The target is an archaeal topoisomerase.

Target sequence: MFEDWDEWIRSLKKDSKEKLILVEGKKDKKALTMLGIRPEAIITLKGKAMFKIVEEIVDYGKECIILFDLDKKGKELYAEISKLLRRFGIKVDNRYRNFLFKTKLRQIEGILHYLKTIEA

Starting binder: SEEEREIYREFMYNVLREYPPDEQLRWVNAMAEELKEDGEEEEIADLLRIYRQVREEARRRNQ

Predicted starting complex, target first:
């Protein structure tokens, strides 16, 4: 789908104008914002009940991109919330998450440092 | 850490240079609010300094 990180980042910036981006916590949000993603497009999971997050996303009515950590806990959260979102008619755009599995990045909060290491 | 702050400064500068002027201010305000919620006051100062630098560079190109 995406050929490289430049395409991934450029596309994410464009899609953030019309799609919501769900991340686990504030550090993930900060990292994406530092890539140039509008903070207004980013919703954090931490500190909120799962049902409250789903309710908020449903009220926006936008397609959702989910960028949780790719460890066991993050995969379980993804499965749970994507099932709920789809039940309420929200499309989940998996393209961005699927690209991450092809890389060594496992936590969004580390994306800036990761990108610097592969640039060198 | 200082290494992380240098990385953040580099990305802030690159991002701002890519935005048109009206979107630069919008992004700066939004990023400052995010940093304030995290208590990152030194990073806010870096952000504002970098914004002024980008704006000054743009003025010089138009002279």
């Amino acid at each position: 789908m995406f050929e490289d990180w430049d395409e991934w980042i450029r596309s994410l910036k464009k899609d953030s104008k019309e799609k919501l981006i769900l991340v686990e916590g504030k550090k993930d949000k900060k990292a994406l914002t530092m890539l140039g993603i509008r903070p207004e497009a980013i919703i954090t999971l931490k500190g909120k009940a799962m049902f409250k997050i789903v309710e908020e996303i449903v009220d926006y009515g936008k397609e959702c991109i989910i960028l949780f950590d790719l460890d066991k806990k993050g995969k379980e959260l993804y499965a749970e919330i994507s099932k709920l979102l789809r039940r309420f008619g929200i499309k989940v755009d998996n393209r961005y998450r699927n690209f991450l599995f092809k890389t060594k990045l496992r936590q969004i909060e580390g994306i800036l440092h990761y990108l610097k290491t592969i640039e060198a | 850490s200082e290494e992380e702050r240098e990385i953040y400064r580099e990305f802030m500068y690159n991002v701002l240079r890519e935005y048109p002027p009206d979107e630069q201010l919008r992004w700066v305000n939004a990023m400052a609010e995010e940093l304030k919620e995290d208590g990152e006051e030194e990073e806010i100062a870096d952000l504002l300094r970098i914004y002024r630098q980008v704006r000054e560079e743009a003025r010089r190109r138009n002279q």

All structures and outcomes here are computed, and none has been tested by experiment.

## Trial 1

Problem: Binder E10, in helix 1, forms a salt bridge with target K116 but lies near target E119. Claim: E10→H and the starting design are predicted to bind about equally. True or false?

Solution: False; predicted binding is far better, and the variant becomes the incumbent. H10 rests against K116 and hydrogen-bonds to E119. Relieving repulsion between the glutamates probably outweighs the lost salt bridge.

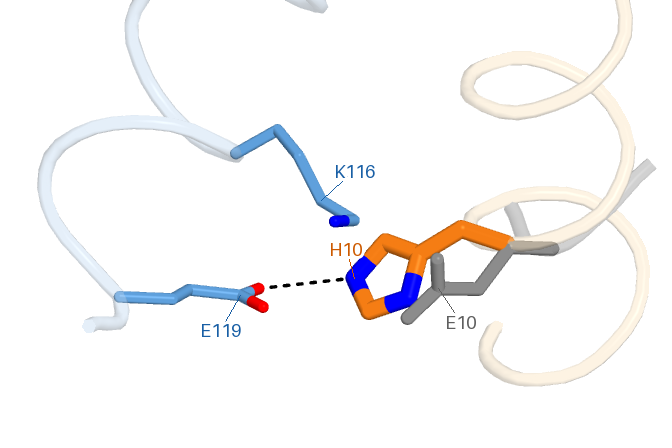
E10→H beside target K116 and E119, with the old side chain gray, the new one orange and target residues blue. Dashes in these pictures mark polar contacts in a single prediction; the text goes by what most predictions agree on, which may be fewer bonds.

## Trial 2

Problem: Binder E34, in helix 2, lies against target K29 and pairs with its charge. Which way does E34→D move predicted binding?

Solution: Sharply downward, so the incumbent stays. No reliable bound arrangement emerges. Aspartate keeps the charge but is one carbon shorter, suggesting that reach matters.

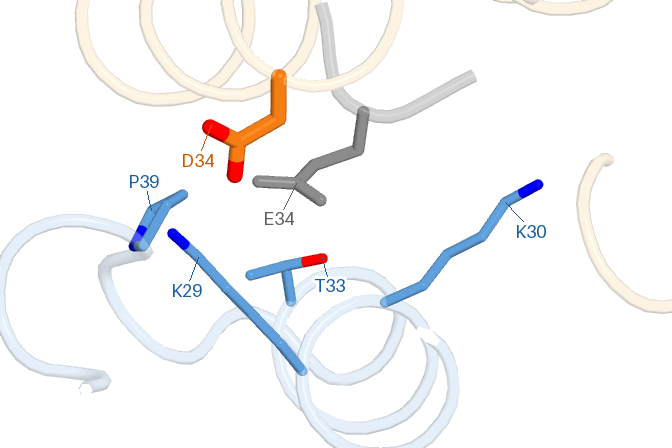
E34→D with target K29, K30, T33 and P39.

## Trial 3

Problem: Binder Y8, in helix 1, hydrogen-bonds to target K30 and touches target M34 and L112. With Y8→H, how would the binder fare against the incumbent?

Solution: It is predicted to bind better, and takes over. H8 keeps only the M34 contact. The contacts do not explain the gain, though a smaller ring may fit more easily.

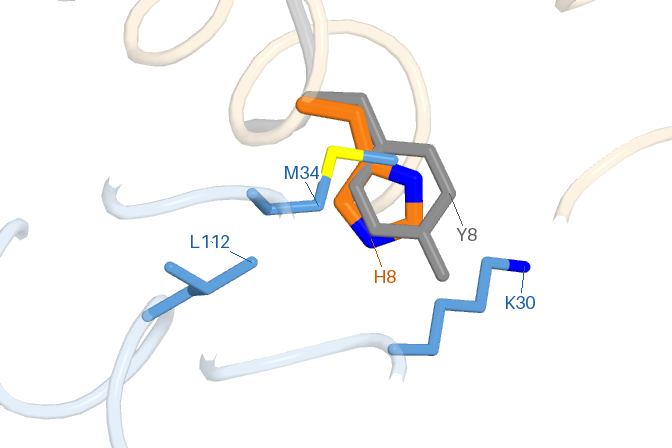
Y8→H with target K30, M34 and L112.

## Trial 4

Problem: Binder F11, in helix 1, sits against target L35, L112 and L115. Is predicted binding enhanced by F11→K?

Solution: No, it is greatly diminished, and the edit is dropped. The model cannot place the binder with confidence. A charged side chain presumably suits this leucine patch poorly.

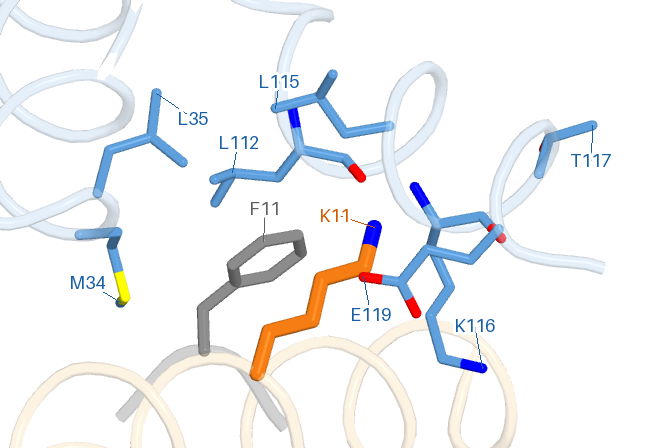
F11→K, overlaid on the earlier pose, near target L35, L112 and L115.

## Trial 5

Problem: Binder L35, in helix 2, grazes target K30 and M34, while binder A45, in helix 3, has no steady target contact. Is the binder improved by L35→F/A45→E?

Solution: It appears not; predicted binding worsens, and neither edit is kept. F35 meets K30, E45 makes no lasting contact, and binder E34 stops packing against target K29. Either edit could be responsible.

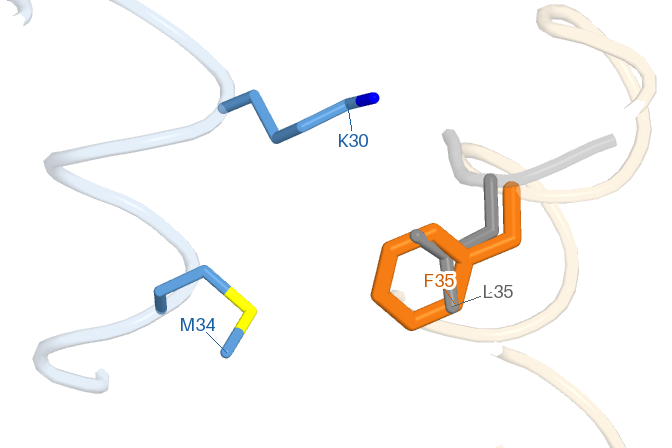
L35→F with target K30 and M34.

## Trial 6

Problem: Binder H8 touches target M34. Is the H8→W variant predicted to bind more strongly?

Solution: No, far more weakly, so histidine stays. The docking becomes uncertain. With histidine ahead of tyrosine and tryptophan well behind, room here seems limited.

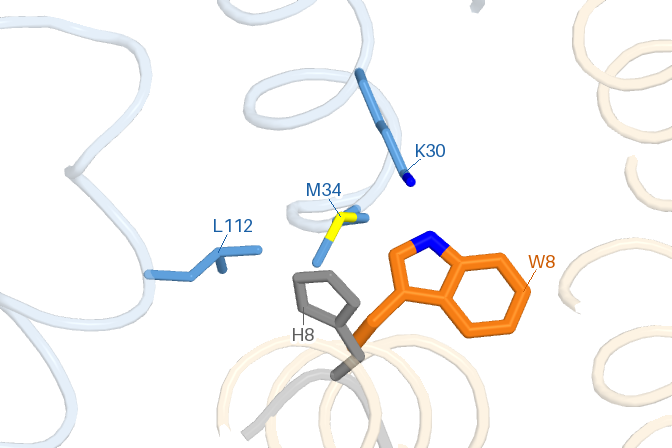
H8→W with target K30, M34 and L112.

## Trial 7

Problem: Binder E43, in helix 3, only brushes target M34. Claim: E43→L leaves predicted binding about equal to the incumbent's. True or false?

Solution: False; predicted binding is far worse, and the edit is discarded. L43 finds no steady partner, and binder E34 again loses its packing against target K29. These small shifts hardly explain the drop, though an acid may be useful near the target's lysines.

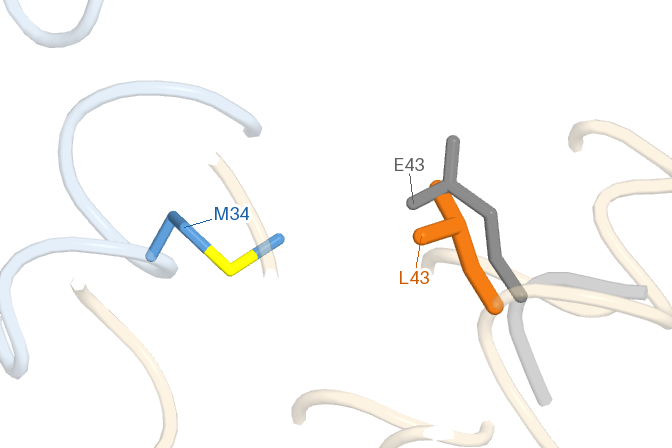
E43→L with target M34.

## Trial 8

Problem: Binder E43 still makes its faint contact with target M34. In which direction, if any, does E43→D shift predicted binding?

Solution: There is no clear shift, and the incumbent stands. D43 has no steady target contact, while binder E40 regains a salt bridge with target K30. Charge may matter more than length at position 43.

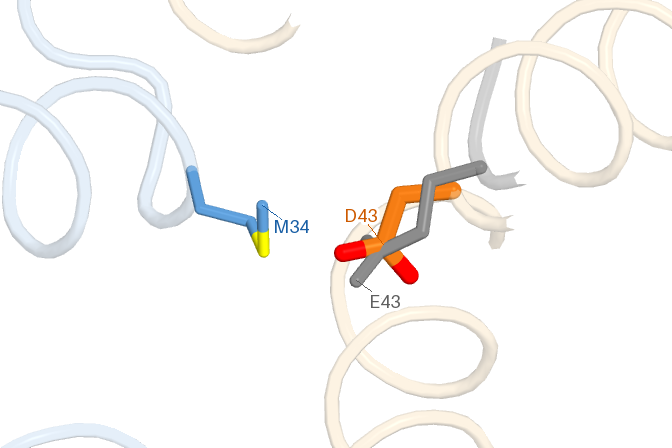
E43→D with target M34.

## Trial 9

Problem: Binder E34 packs and forms a salt bridge with target K29. Were the binder to carry E34→K, how would it fare?

Solution: Far worse than the incumbent, by prediction, so the edit is set aside. No dependable complex is found. The new lysine would face target K29 and probably be repelled.

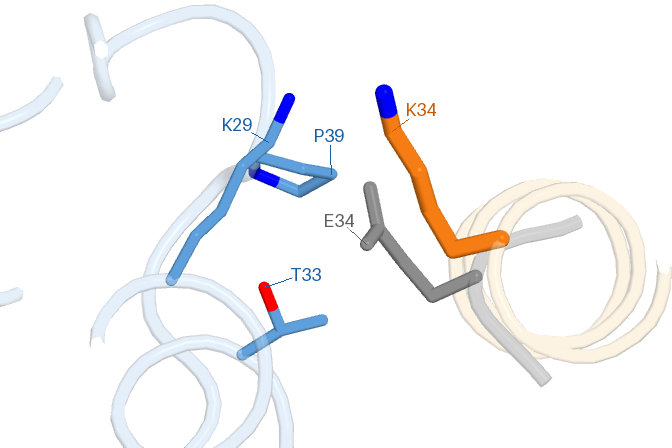
E34→K, overlaid on the earlier pose, near target K29, T33 and P39.

## Trial 10

Problem: Binder E34 pairs with target K29, and binder E42, in helix 3, has no steady target contact. Does E34→M/E42→L enhance predicted binding?

Solution: Yes, and both edits are carried forward. Binder M34 lies across target K29, K30 and T33, while L42 stays clear of the target. Packing along the lysines' hydrocarbon stems plausibly replaces the salt bridge, but the credit cannot be divided between the edits.

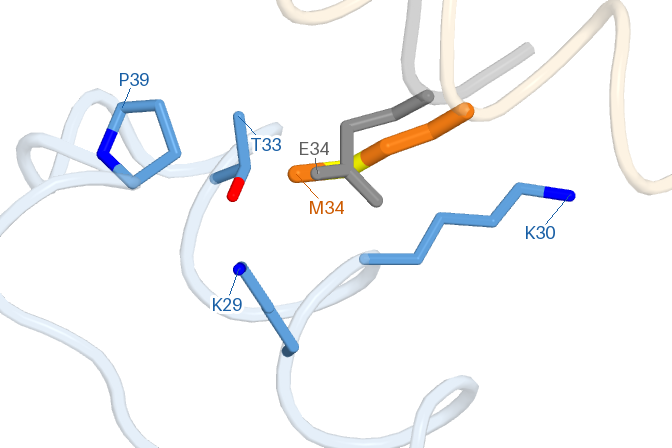
E34→M with target K29, K30, T33 and P39.

## Trial 11

Problem: Binder V15, in helix 1, touches target L35 and G36, where a helix gives way to a loop. Is the binder improved by V15→I?

Solution: It appears not; predicted binding worsens, and valine stays. I15 touches G36 but loses L35. The extra carbon may crowd the target backbone.

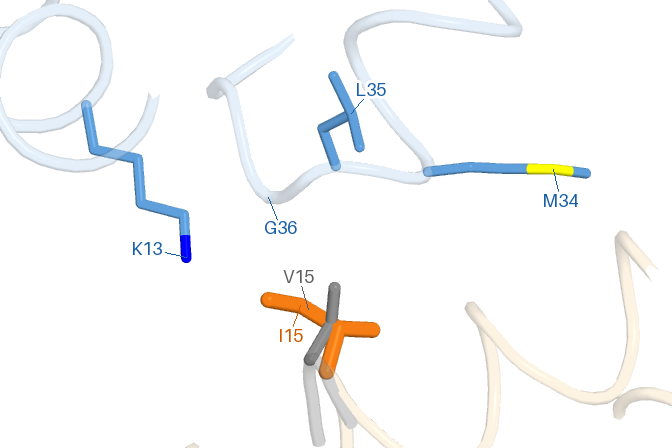
V15→I with target M34, L35 and G36.

## Trial 12

Problem: Binder F11 rests on target L35 and L112, and binder E43 skims target K30 and M34. Is F11→R/E43→I predicted to bind more strongly?

Solution: No, more weakly, and the incumbent holds. R11 touches target M34, L35 and L112 and forms a salt bridge with E119, but binder I7 loses target L112 and H113. I43 has no steady contact. Both edits resemble earlier unfavorable ones, so either may contribute.

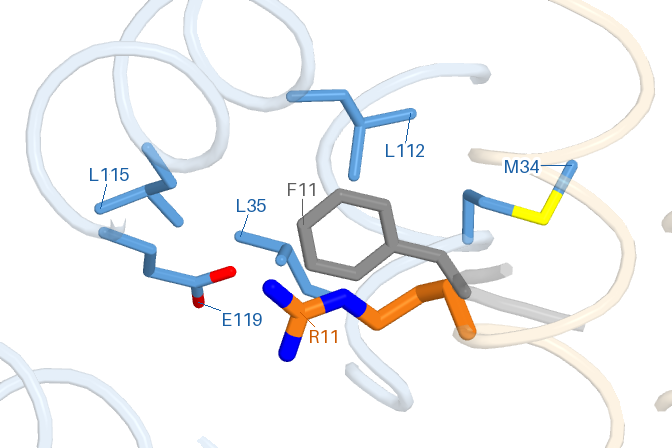
F11→R with target M34, L35, L112 and E119.

## Trial 13

Problem: Binder M34 spans target K29, K30 and T33. Claim: M34→G and the incumbent are predicted to bind about equally. True or false?

Solution: False; predicted binding is far worse, and methionine stays. G34 holds no steady contact, and binder W27 loses its packing on target T33. Glycine removes the side chain and may also loosen helix 2.

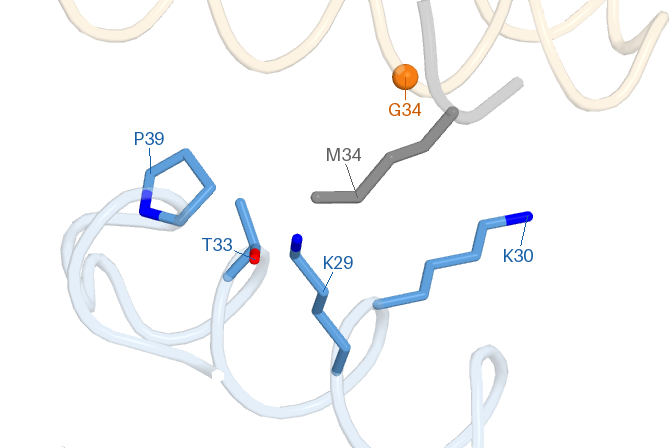
Binder M34→G with target K29, K30 and T33.

## Trial 14

Problem: Binder W27, in helix 2, hydrogen-bonds to the backbone of target T33 and packs against target T33 and M34. Binder M34 covers target K29, K30 and T33. Which way does W27→H/M34→E move predicted binding?

Solution: Neither way appreciably, so the incumbent remains. H27 touches target G36, and E34 lies against K30 and T33. Glutamate seems long enough to serve here, although the edits could mask each other.

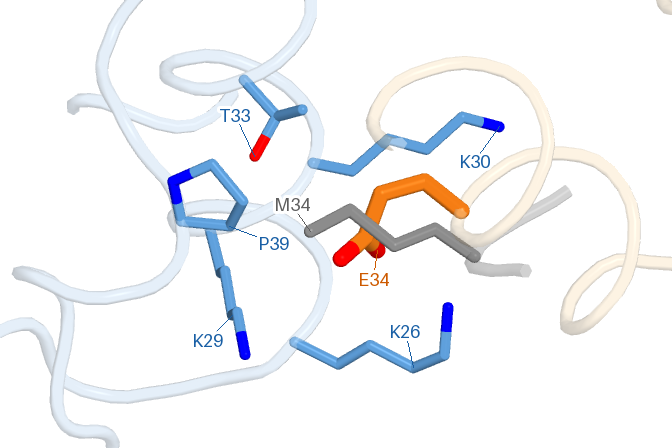
Binder M34→E with target K29, K30 and T33.

## Trial 15

Problem: Binder V15 sits against target L35 and G36. How would a binder carrying V15→S fare?

Solution: It is predicted to bind better, and becomes the incumbent. S15 hydrogen-bonds to the backbone of target M34, L35 and G36. A helix end exposes unpaired backbone groups, which a small hydroxyl can probably satisfy as valine and isoleucine cannot.

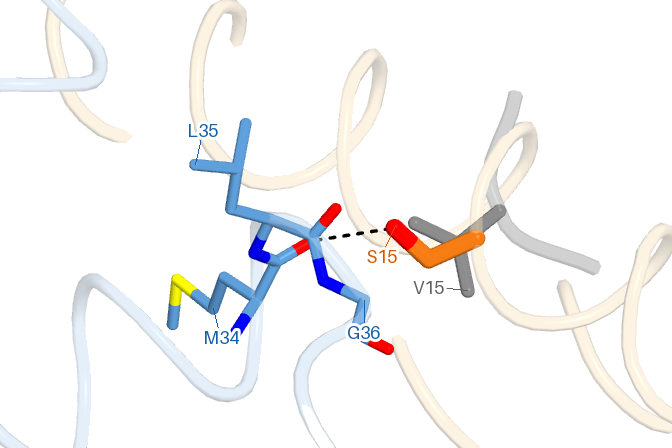
V15→S with target M34, L35 and G36.

## Trial 16

Problem: Binder A30, in helix 2, touches target P39. Is predicted binding enhanced by A30→M?

Solution: No, it is essentially unaltered, and alanine stays. M30 reaches target P39 and E40, but binder Y19 loses its hydrogen bond to the backbone of target G36. Gains and losses may cancel.

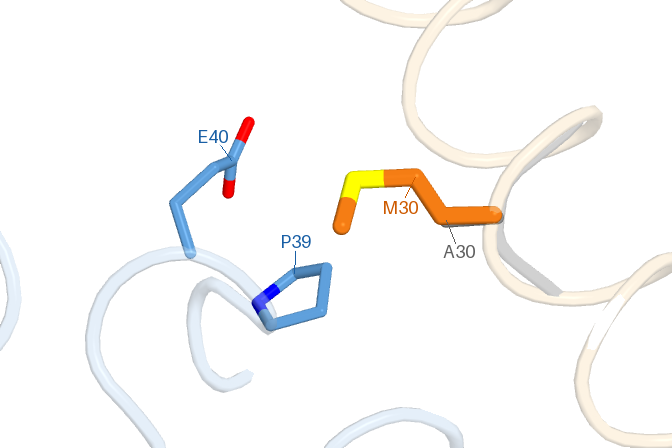
A30→M with target P39 and E40.

## Trial 17

Problem: Binder S15 hydrogen-bonds to the backbone of target M34, L35 and G36, and binder E18, also in helix 1, forms a salt bridge with target K13. Is the binder improved by S15→P/E18→L?

Solution: It appears not; predicted binding falls steeply, and both edits are rejected. The binder has no convincing placement. Proline lacks the hydroxyl and may kink the helix, while leucine cannot form the salt bridge. Either could account for the fall.

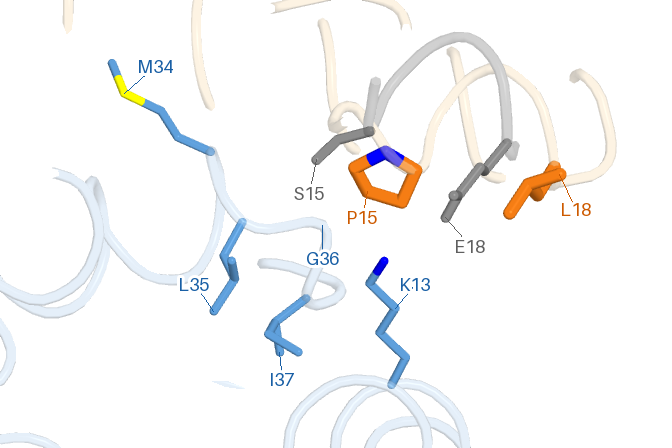
S15→P/E18→L, overlaid on the earlier pose, near target K13, M34, L35 and G36.

## Trial 18

Problem: In helix 2, binder M31 packs against target K30, T33 and M34, while binder L35 lightly touches target K30 and M34. Is M31→L/L35→F predicted to bind more strongly?

Solution: Yes, and both edits are kept. L31 contacts target T33 and M34, F35 contacts target K30 and M34, and binder F11 gains target L115 and K116. L35→F was part of an unfavorable pair in trial 5, so its value may depend on its surroundings. Perhaps L31 leaves room for the ring, but neither edit is tested alone.

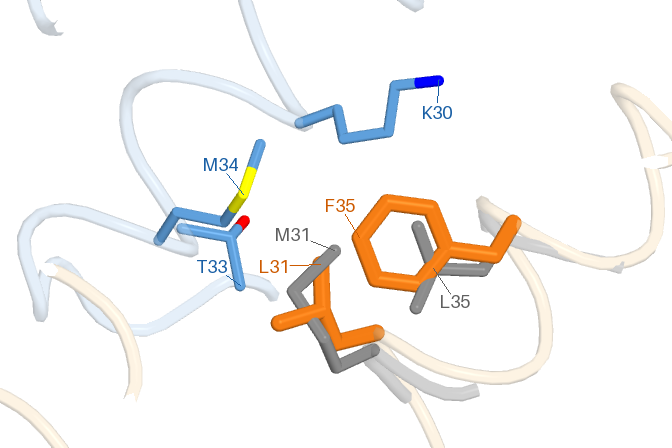
M31→L/L35→F with target K30, T33 and M34.

## What the target wants

The best design comes from trial 18. It carries Y8→H/E10→H/V15→S/M31→L/E34→M/L35→F/E42→L and is predicted to bind far better than the start, with a confidently modelled interface.

Final binder: SEEEREIHRHFMYNSLREYPPDEQLRWVNALAEMFKEDGEELEIADLLRIYRQVREEARRRNQ

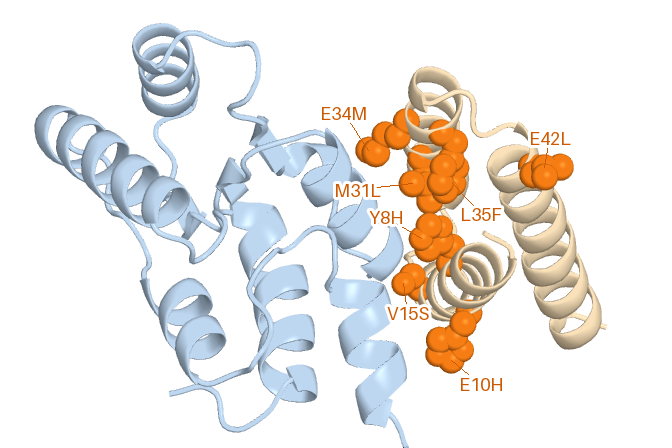
The final complex, with the target pale blue, the binder pale orange and side chains that differ from the start as orange spheres.

On binder helix 1, the predictions favor phenylalanine at 11 against target L35, L112 and L115, with I7 packing alongside. They prefer a compact ring at 8, histidine at 10 between target K116 and E119, and serine at 15 to bond with the backbone around target G36.

On helix 2, they favor a nonpolar face, with W27, L31 and F35 together covering target K30, T33 and M34. Position 34 appears to need a long side chain without positive charge, such as methionine or glutamate. Binder acids at 18, 37, 38 and 40 pair with target lysines in the final model, and an acid seems preferable at 43.

The predictions argue against tryptophan at binder position 8, positive charge at 11 or 34, isoleucine at 15, aspartate or glycine at 34, and leucine at 43.